Side-chain substitutions in a minibinder against a DUF493 domain-containing protein

The starting design was an 81-residue minibinder that could not be placed with confidence on its target, a DUF493 domain-containing protein from Chloroflexota. All structures here were modeled, so every effect on binding should be read as a prediction and not a measurement.

Target sequence, possibly one domain of the protein: MTEVDKSELRYPIVFPIKVIGLDEPDFEDFAVEIVRRHVPELLEENILSRLSSGEKYRSVSFQFIAESRAQVDELYAELTSHKRVLMIL

Starting binder sequence: HLSLREQTLIASKILLEAVKEAKELLKEELDKYREYMVDTTVGGRTFRVYFSLAEIDETIKKLEEAKKNPKLFEKYGFQIQ

A model of the two together, with the target as the first chain:
């Protein structure tokens, strides 16, 4: 059994994240569905979608309370597993 | 089919575009020291760049150079996995 991960001492925190991909009709719904699996309490007011400069990319911004580093790591792992996700900021 | 050098050139171009877009998307961000990461996979290898807004212009310049000379990618501290 490992020692307690000291990074947990800084949670809960407000965690901002931007999920960026090509601007396709269902990209926002796609990103929201993934984030909601990891943050079931996500509210509509915590989601902002905008078109990037040049109108090629869609940025879906989330702000939520992250409860642990493991939650954040698992969210990033799932998001990056999808080729439709071009970058996470 | 692609050599490491060819993969690195392709990855440098992709990461340069990604970091430039990140700069635009983060233009209103106040925390200049928060660390971001972008990566891409070319030919089964993962190419990764860490940056903050404080260093983003330097990161862009280094990627522009690595796009022309792939030996510079690792020299500048960017990662290949």
């Amino acid at each position: 059994m490992t020692e307690v991960d000291k990074s947990e001492l800084r949670y809960p925190i407000v965690f901002p994240i931007k999920v960026i991909g090509l601007d396709e009709p269902d990209f926002e719904d796609f990103a929201v569905e993934i984030v909601r699996r990891h943050v079931p309490e996500l509210l509509e007011e915590n989601i902002l979608s905008r078109l990037s400069s040049g109108e090629k990319y869609r940025s879906v911004s989330f702000q939520f309370i992250a409860e642990s580093r493991a939650q954040v790591d698992e969210l990033y792992a799932e998001l990056t597993s999808h080729k439709r996700v071009l970058m996470i900021l | 089919h692609l050599s490491l050098r060819e993969q690195t050139l392709i990855a440098s171009k992709i990461l340069l575009e990604a970091v430039k877009e990140a700069k635009e998307l983060l233009k209103e961000e106040l925390d200049k020291y928060r660390e971001y990461m972008v990566d891409t996979t070319v030919g089964g290898r993962t190419f990764r760049v860490y940056f903050s807004l404080a260093e983003i212009d330097e990161t862009i310049k280094k990627l522009e150079e690595a796009k022309k000379n792939p030996k510079l990618f690792e020299k500048y501290g960017f990662q290949i996995q």

Each step made one substitution in the binder and compared the variant with the running best, which at first was the starting design.

1. Swapped into the starting design, L to F at position 25 greatly boosted predicted binding. The binder now took a defined position, with F25, on its first helix, lying against target I20, L51, S52, Y57 and S59. Most of these belong to the target's strands, and a broad aromatic ring probably covered that surface better than branched leucine could. The variant became the running best.

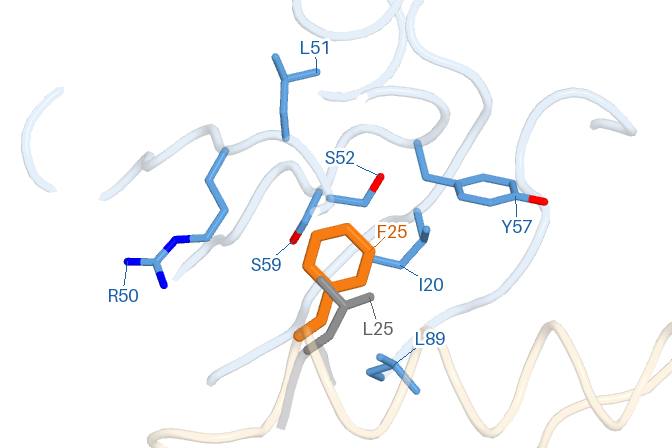
L to F at position 25, with the old side chain gray, the new one orange, and target residues including I20, L51, S52, Y57 and S59 blue. Each close-up shows one of several predicted models, with close polar atoms joined by dashes; the text goes by what most predictions agree on, which may be fewer bonds.

2. The modeled interface after E to D at position 28 was plausibly less stable. This binder loop residue formed a salt bridge with target R50 both before and after. Aspartate carries the same charge on a side chain one carbon shorter, but the contacts did not explain the decline. E28 was kept.

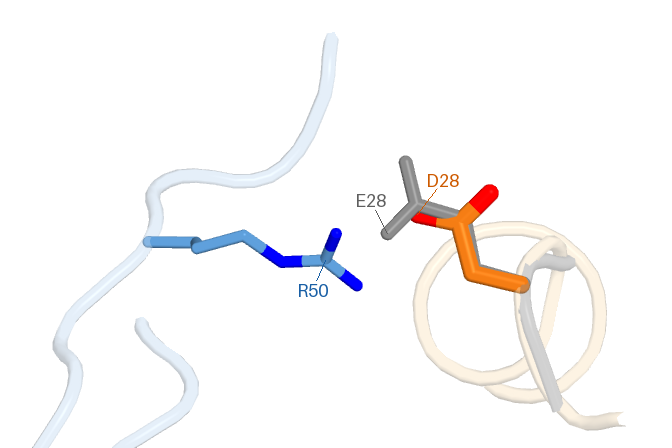
E to D at position 28, beside target R50.

3. Following A to W at position 22, the complex was predicted to be far less stable. A22, on the first helix, had nestled against target M87 and L89, whereas the tryptophan variant had no reliable placement. A space suited to a methyl group probably could not hold a double ring. Alanine stayed.

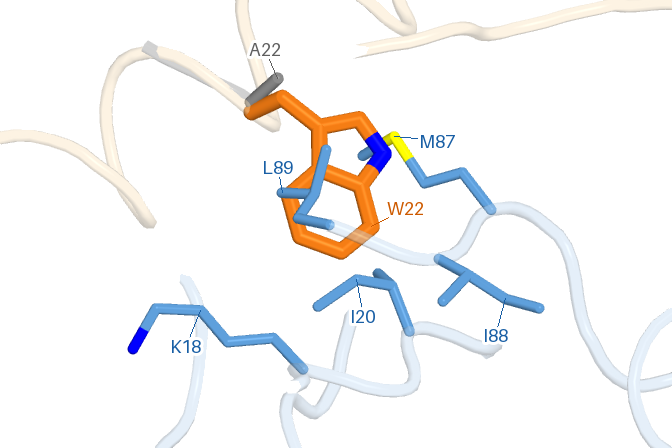
A to W at position 22, laid onto the earlier design's pose, with target K18, I20, M87, I88 and L89.

4. With E to I at position 21, the variant was predicted to bind more tightly than the running best. Glutamate at this helix position had rested on target Y57, and isoleucine reached both Y57 and M87. A nonpolar side chain likely made a better neighbor for an aromatic ring and a methionine. Elsewhere, binder E29 gained a salt bridge with target K18, binder E17 lost one with target K56, and binder A22 and V38 lost contact with M87. I21 was carried forward.

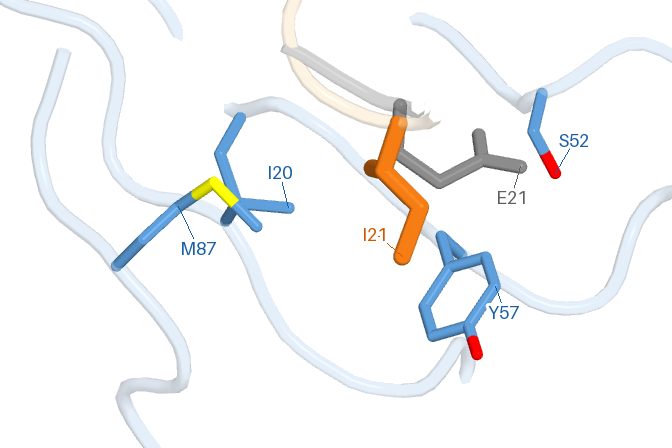
E to I at position 21, with target I20, S52, Y57 and M87.

5. As far as predicted binding went, L to E at position 26 was detrimental. L26, on the first helix, had leaned on target K18 and L89, but glutamate made no lasting contact, even with the oppositely charged lysine. The binder shifted, and its E24 rearranged its hydrogen bonds around target S52 and S53. The loss of leucine's nonpolar fit was a likely cause, and L26 remained.

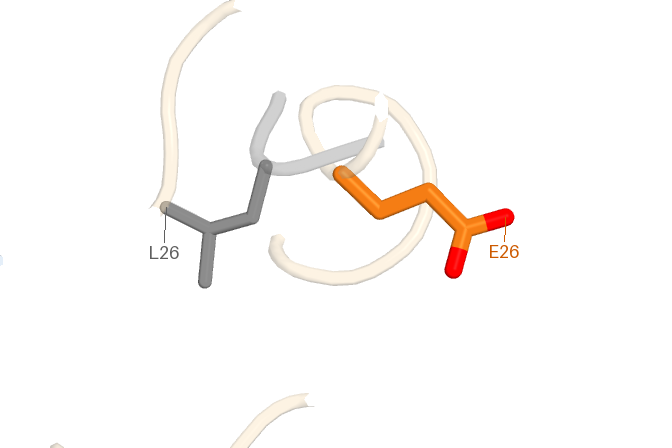
L to E at position 26, with the old binder laid onto the new pose and no target residue near enough to draw.

6. Introduced into the running best, A to P at position 18 impaired predicted binding. Both residues only grazed target M87, so the contacts offered no explanation. Proline lacks the backbone amide hydrogen that a helix uses for hydrogen bonding, and it may have disturbed the binder's first helix. The substitution was dropped.

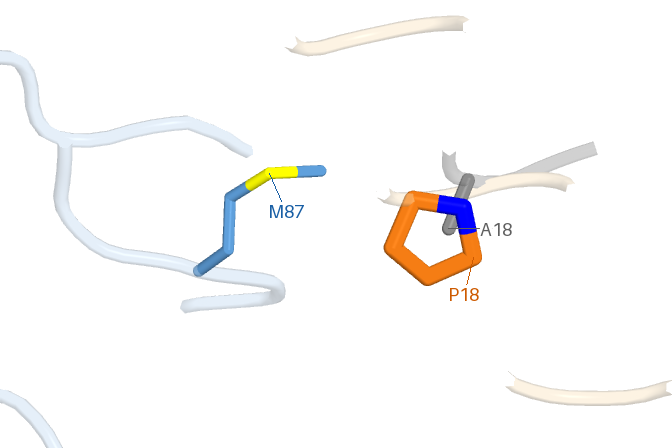
A to P at position 18, beside target M87.

7. The modeled interface after L to Y at position 26 was plausibly far less stable. Tyrosine still lay against target K18 and L89 and added a hydrogen bond to the L89 backbone, while binder A18 settled onto target M87. However, binder E29 lost its salt bridge with target K18, and binder F25 lost contact with target R58. The larger ring may have unsettled its neighbors at a cost that one hydrogen bond could not repay. Leucine was retained.

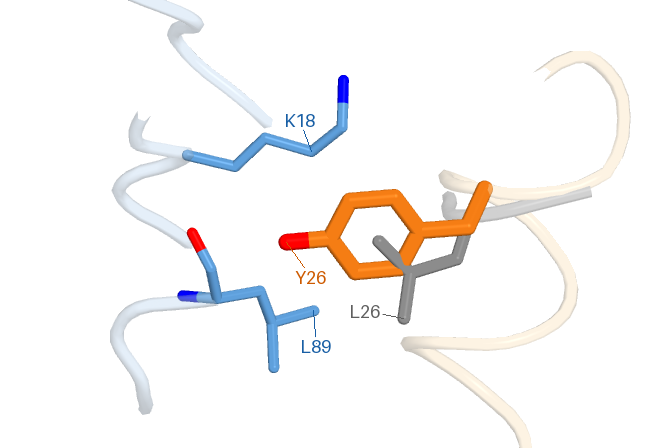
L to Y at position 26, with target K18 and L89.

8. Following E to D at position 28, now in the design carrying I21, the complex was predicted to be about equally stable. Either acid again paired with target R50. The contacts did not show why this result differed from step 2, and the running best was unchanged.

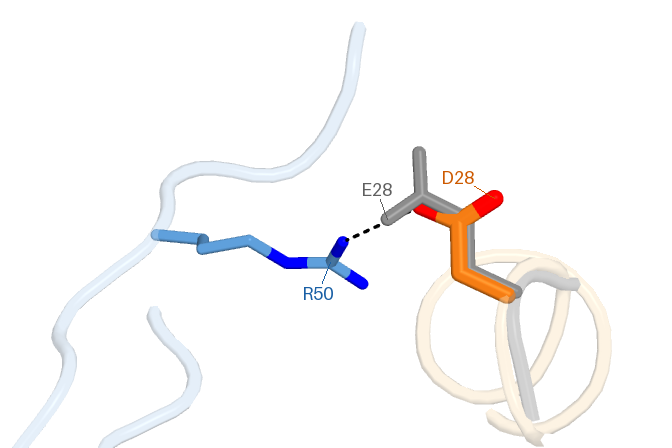
E to D at position 28, shown with target R50.

9. With A to K at position 18, the variant was expected to bind more tightly than the running best. Alanine had only brushed target M87. Lysine lay along L86 and M87 and formed a hydrogen bond to the L86 backbone, and binder V38 regained its contact with M87. Lysine combines a long hydrocarbon stem with a polar tip, which probably let it span a gap that alanine left open. Binder K18 was carried forward.

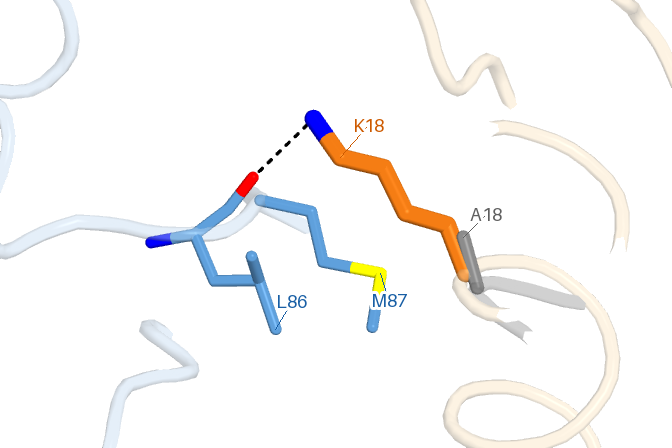
A to K at position 18, with target L86 and M87.

10. For predicted binding, E to V at position 24 was detrimental. From the first helix, E24 had touched target loop residues S52 and S53 and formed hydrogen bonds to both the backbone and side chain of S53. Valine kept only the S52 contact. Its short, nonpolar side chain cannot form hydrogen bonds, which likely made it a poor partner for this polar loop. E24 stayed.

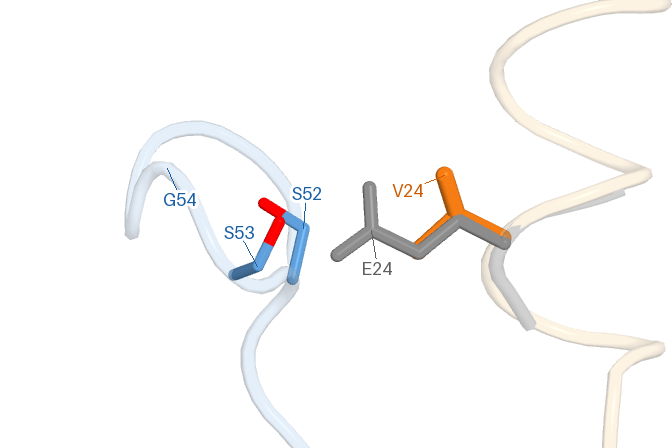
E to V at position 24, with target S52, S53 and G54.

11. Swapped into the running best, E to Q at position 17 did not appreciably alter predicted binding. E17, on the first helix, had formed a hydrogen bond with target Y57, whereas glutamine made only glancing contact. That bond therefore seemed to contribute little. The running best kept E17.

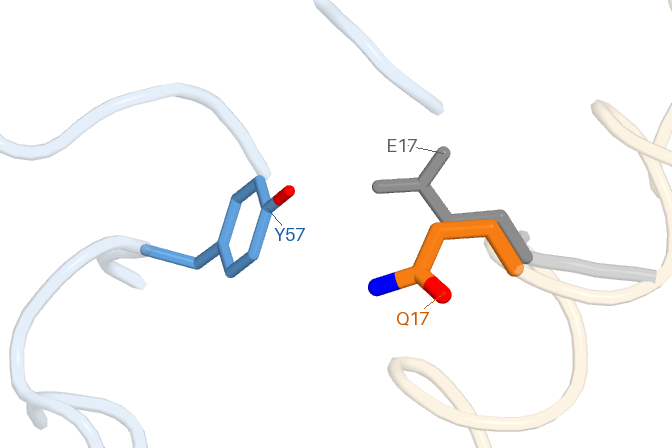
E to Q at position 17, beside target Y57.

12. The modeled interface after F to I at position 25 was plausibly less stable. In the running best, F25 touched target I20, R50, L51, S52, Y57, R58 and S59. Isoleucine kept I20, S52 and S59 and picked up L89, but gave up the rest. Binder E24 traded a hydrogen bond to target S53 for bonds to S52 and the G54 backbone, while binder K18 and V38 no longer rested on target L86 and M87, respectively. Nonpolar character alone apparently could not replace the ring, and F25 was retained.

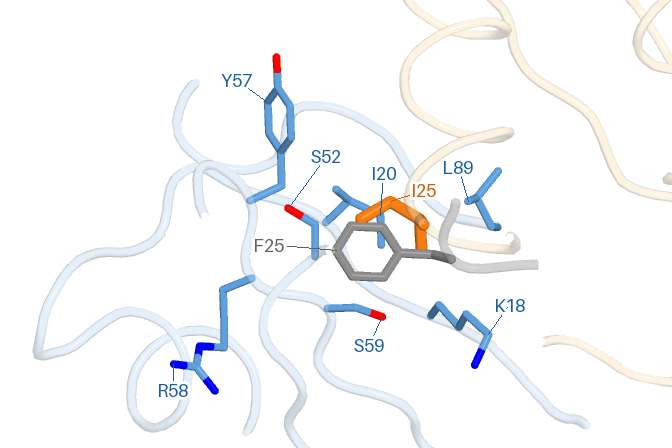
F to I at position 25, with target residues including I20, S52, Y57, R58, S59 and L89.

13. Following V to Y at position 38, the complex was predicted to be far less stable. V38, on the binder's first strand, had sat against target M87. Tyrosine also reached L89 and formed a hydrogen bond to the target I88 backbone. Yet binder K18 and A22 lost their packing against target L86 and L89, respectively, and the salt bridge from binder E29 to target K18 broke. As in step 7, added bulk seemed to win local contacts at the expense of the wider fit. Valine remained.

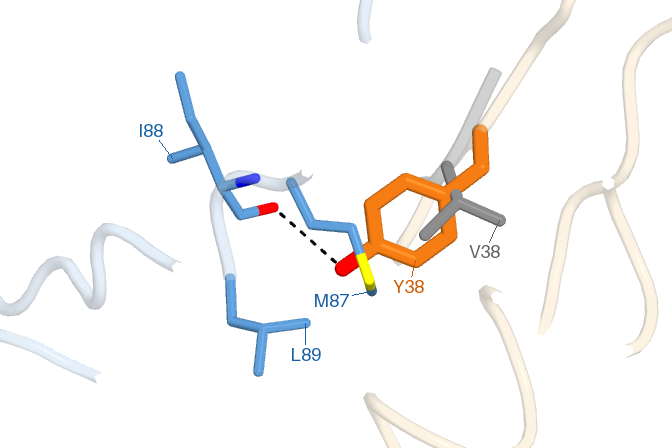
V to Y at position 38, with target M87, I88 and L89.

14. With F to K at position 25, the variant was predicted to bind far less tightly than the running best. Phenylalanine had covered the patch around target I20, L51 and Y57, and with lysine the binder could no longer be placed with confidence. Removing the ring and putting a charge against this partly nonpolar surface probably both contributed. F25 stayed.

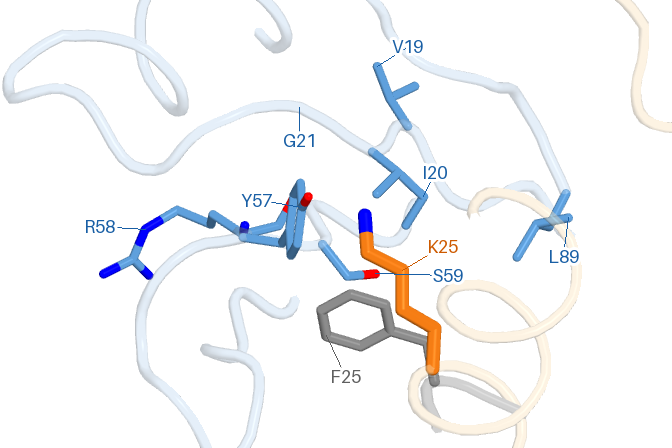
F to K at position 25, laid onto the earlier design's pose, with target residues including I20, Y57, R58, S59 and L89.

15. As far as predicted binding went, E to N at position 28 was roughly neutral. The salt bridge with target R50 gave way to a faint contact from uncharged asparagine, suggesting that the charge pair added little. E28 was kept.

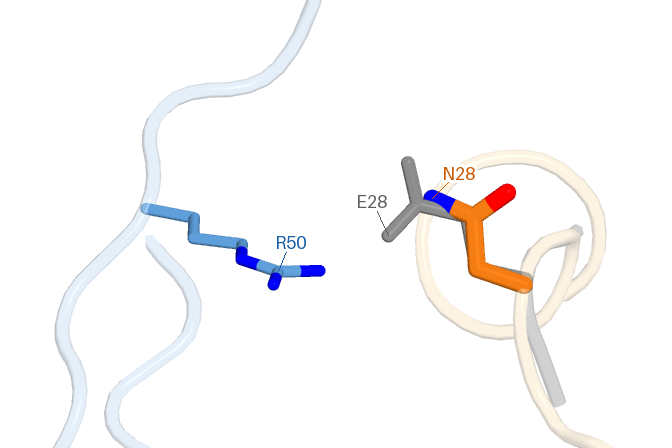
E to N at position 28, beside target R50.

16. Placed in the running best, E to R at position 28 left predicted binding about the same. Arginine replaced the salt bridge with a positive charge close to the equally positive target R50. Water or the flexibility of the binder loop may have softened the repulsion. The substitution was not carried forward.

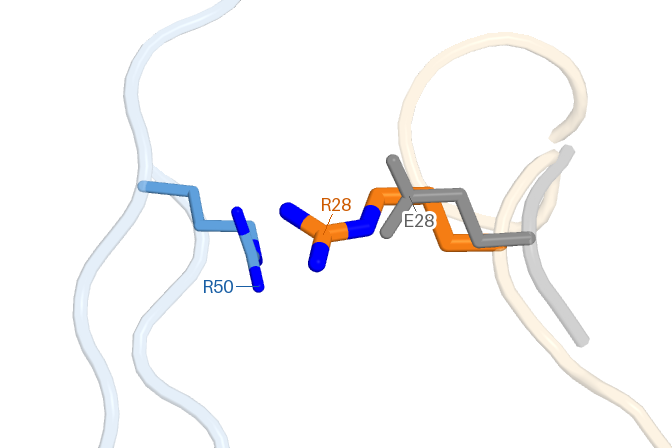
E to R at position 28, beside target R50.

The best design overall combined L to F at position 25, E to I at position 21 and A to K at position 18. It had a confidently modeled interface and was predicted to bind far better than the starting design.

Final binder sequence: HLSLREQTLIASKILLEKVKIAKEFLKEELDKYREYMVDTTVGGRTFRVYFSLAEIDETIKKLEEAKKNPKLFEKYGFQIQ

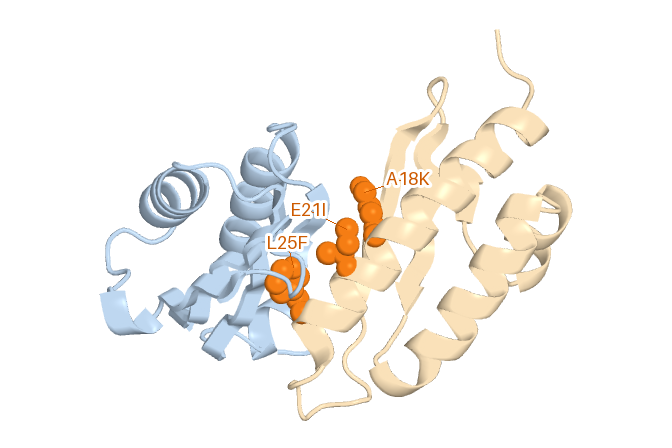
The whole final complex, with the target pale blue, the binder pale orange and the side chains that differ from the start as orange spheres.

Against this target, the predictions favored a helix lying on the strands, with phenylalanine at binder position 25 covering target I20, L51, Y57 and S59. Around that anchor they favored nonpolar isoleucine at 21 against target Y57 and M87, small alanine at 22 against M87 and L89, leucine at 26 against target K18 and L89, and compact valine at 38 against M87. The useful polar residues were a long lysine at 18, reaching the target L86 backbone, and glutamate at 24, hydrogen bonding to target S53. Position 17 tolerated glutamine, and charge at 28 mattered little, although aspartate there fared worse in one background.

The predictions disfavored bulky aromatic residues at 22, 26 and 38, even where they added a hydrogen bond. They also went against aliphatic or charged replacements for the ring at 25, glutamate at 26, valine at 24 and proline in the helix at 18.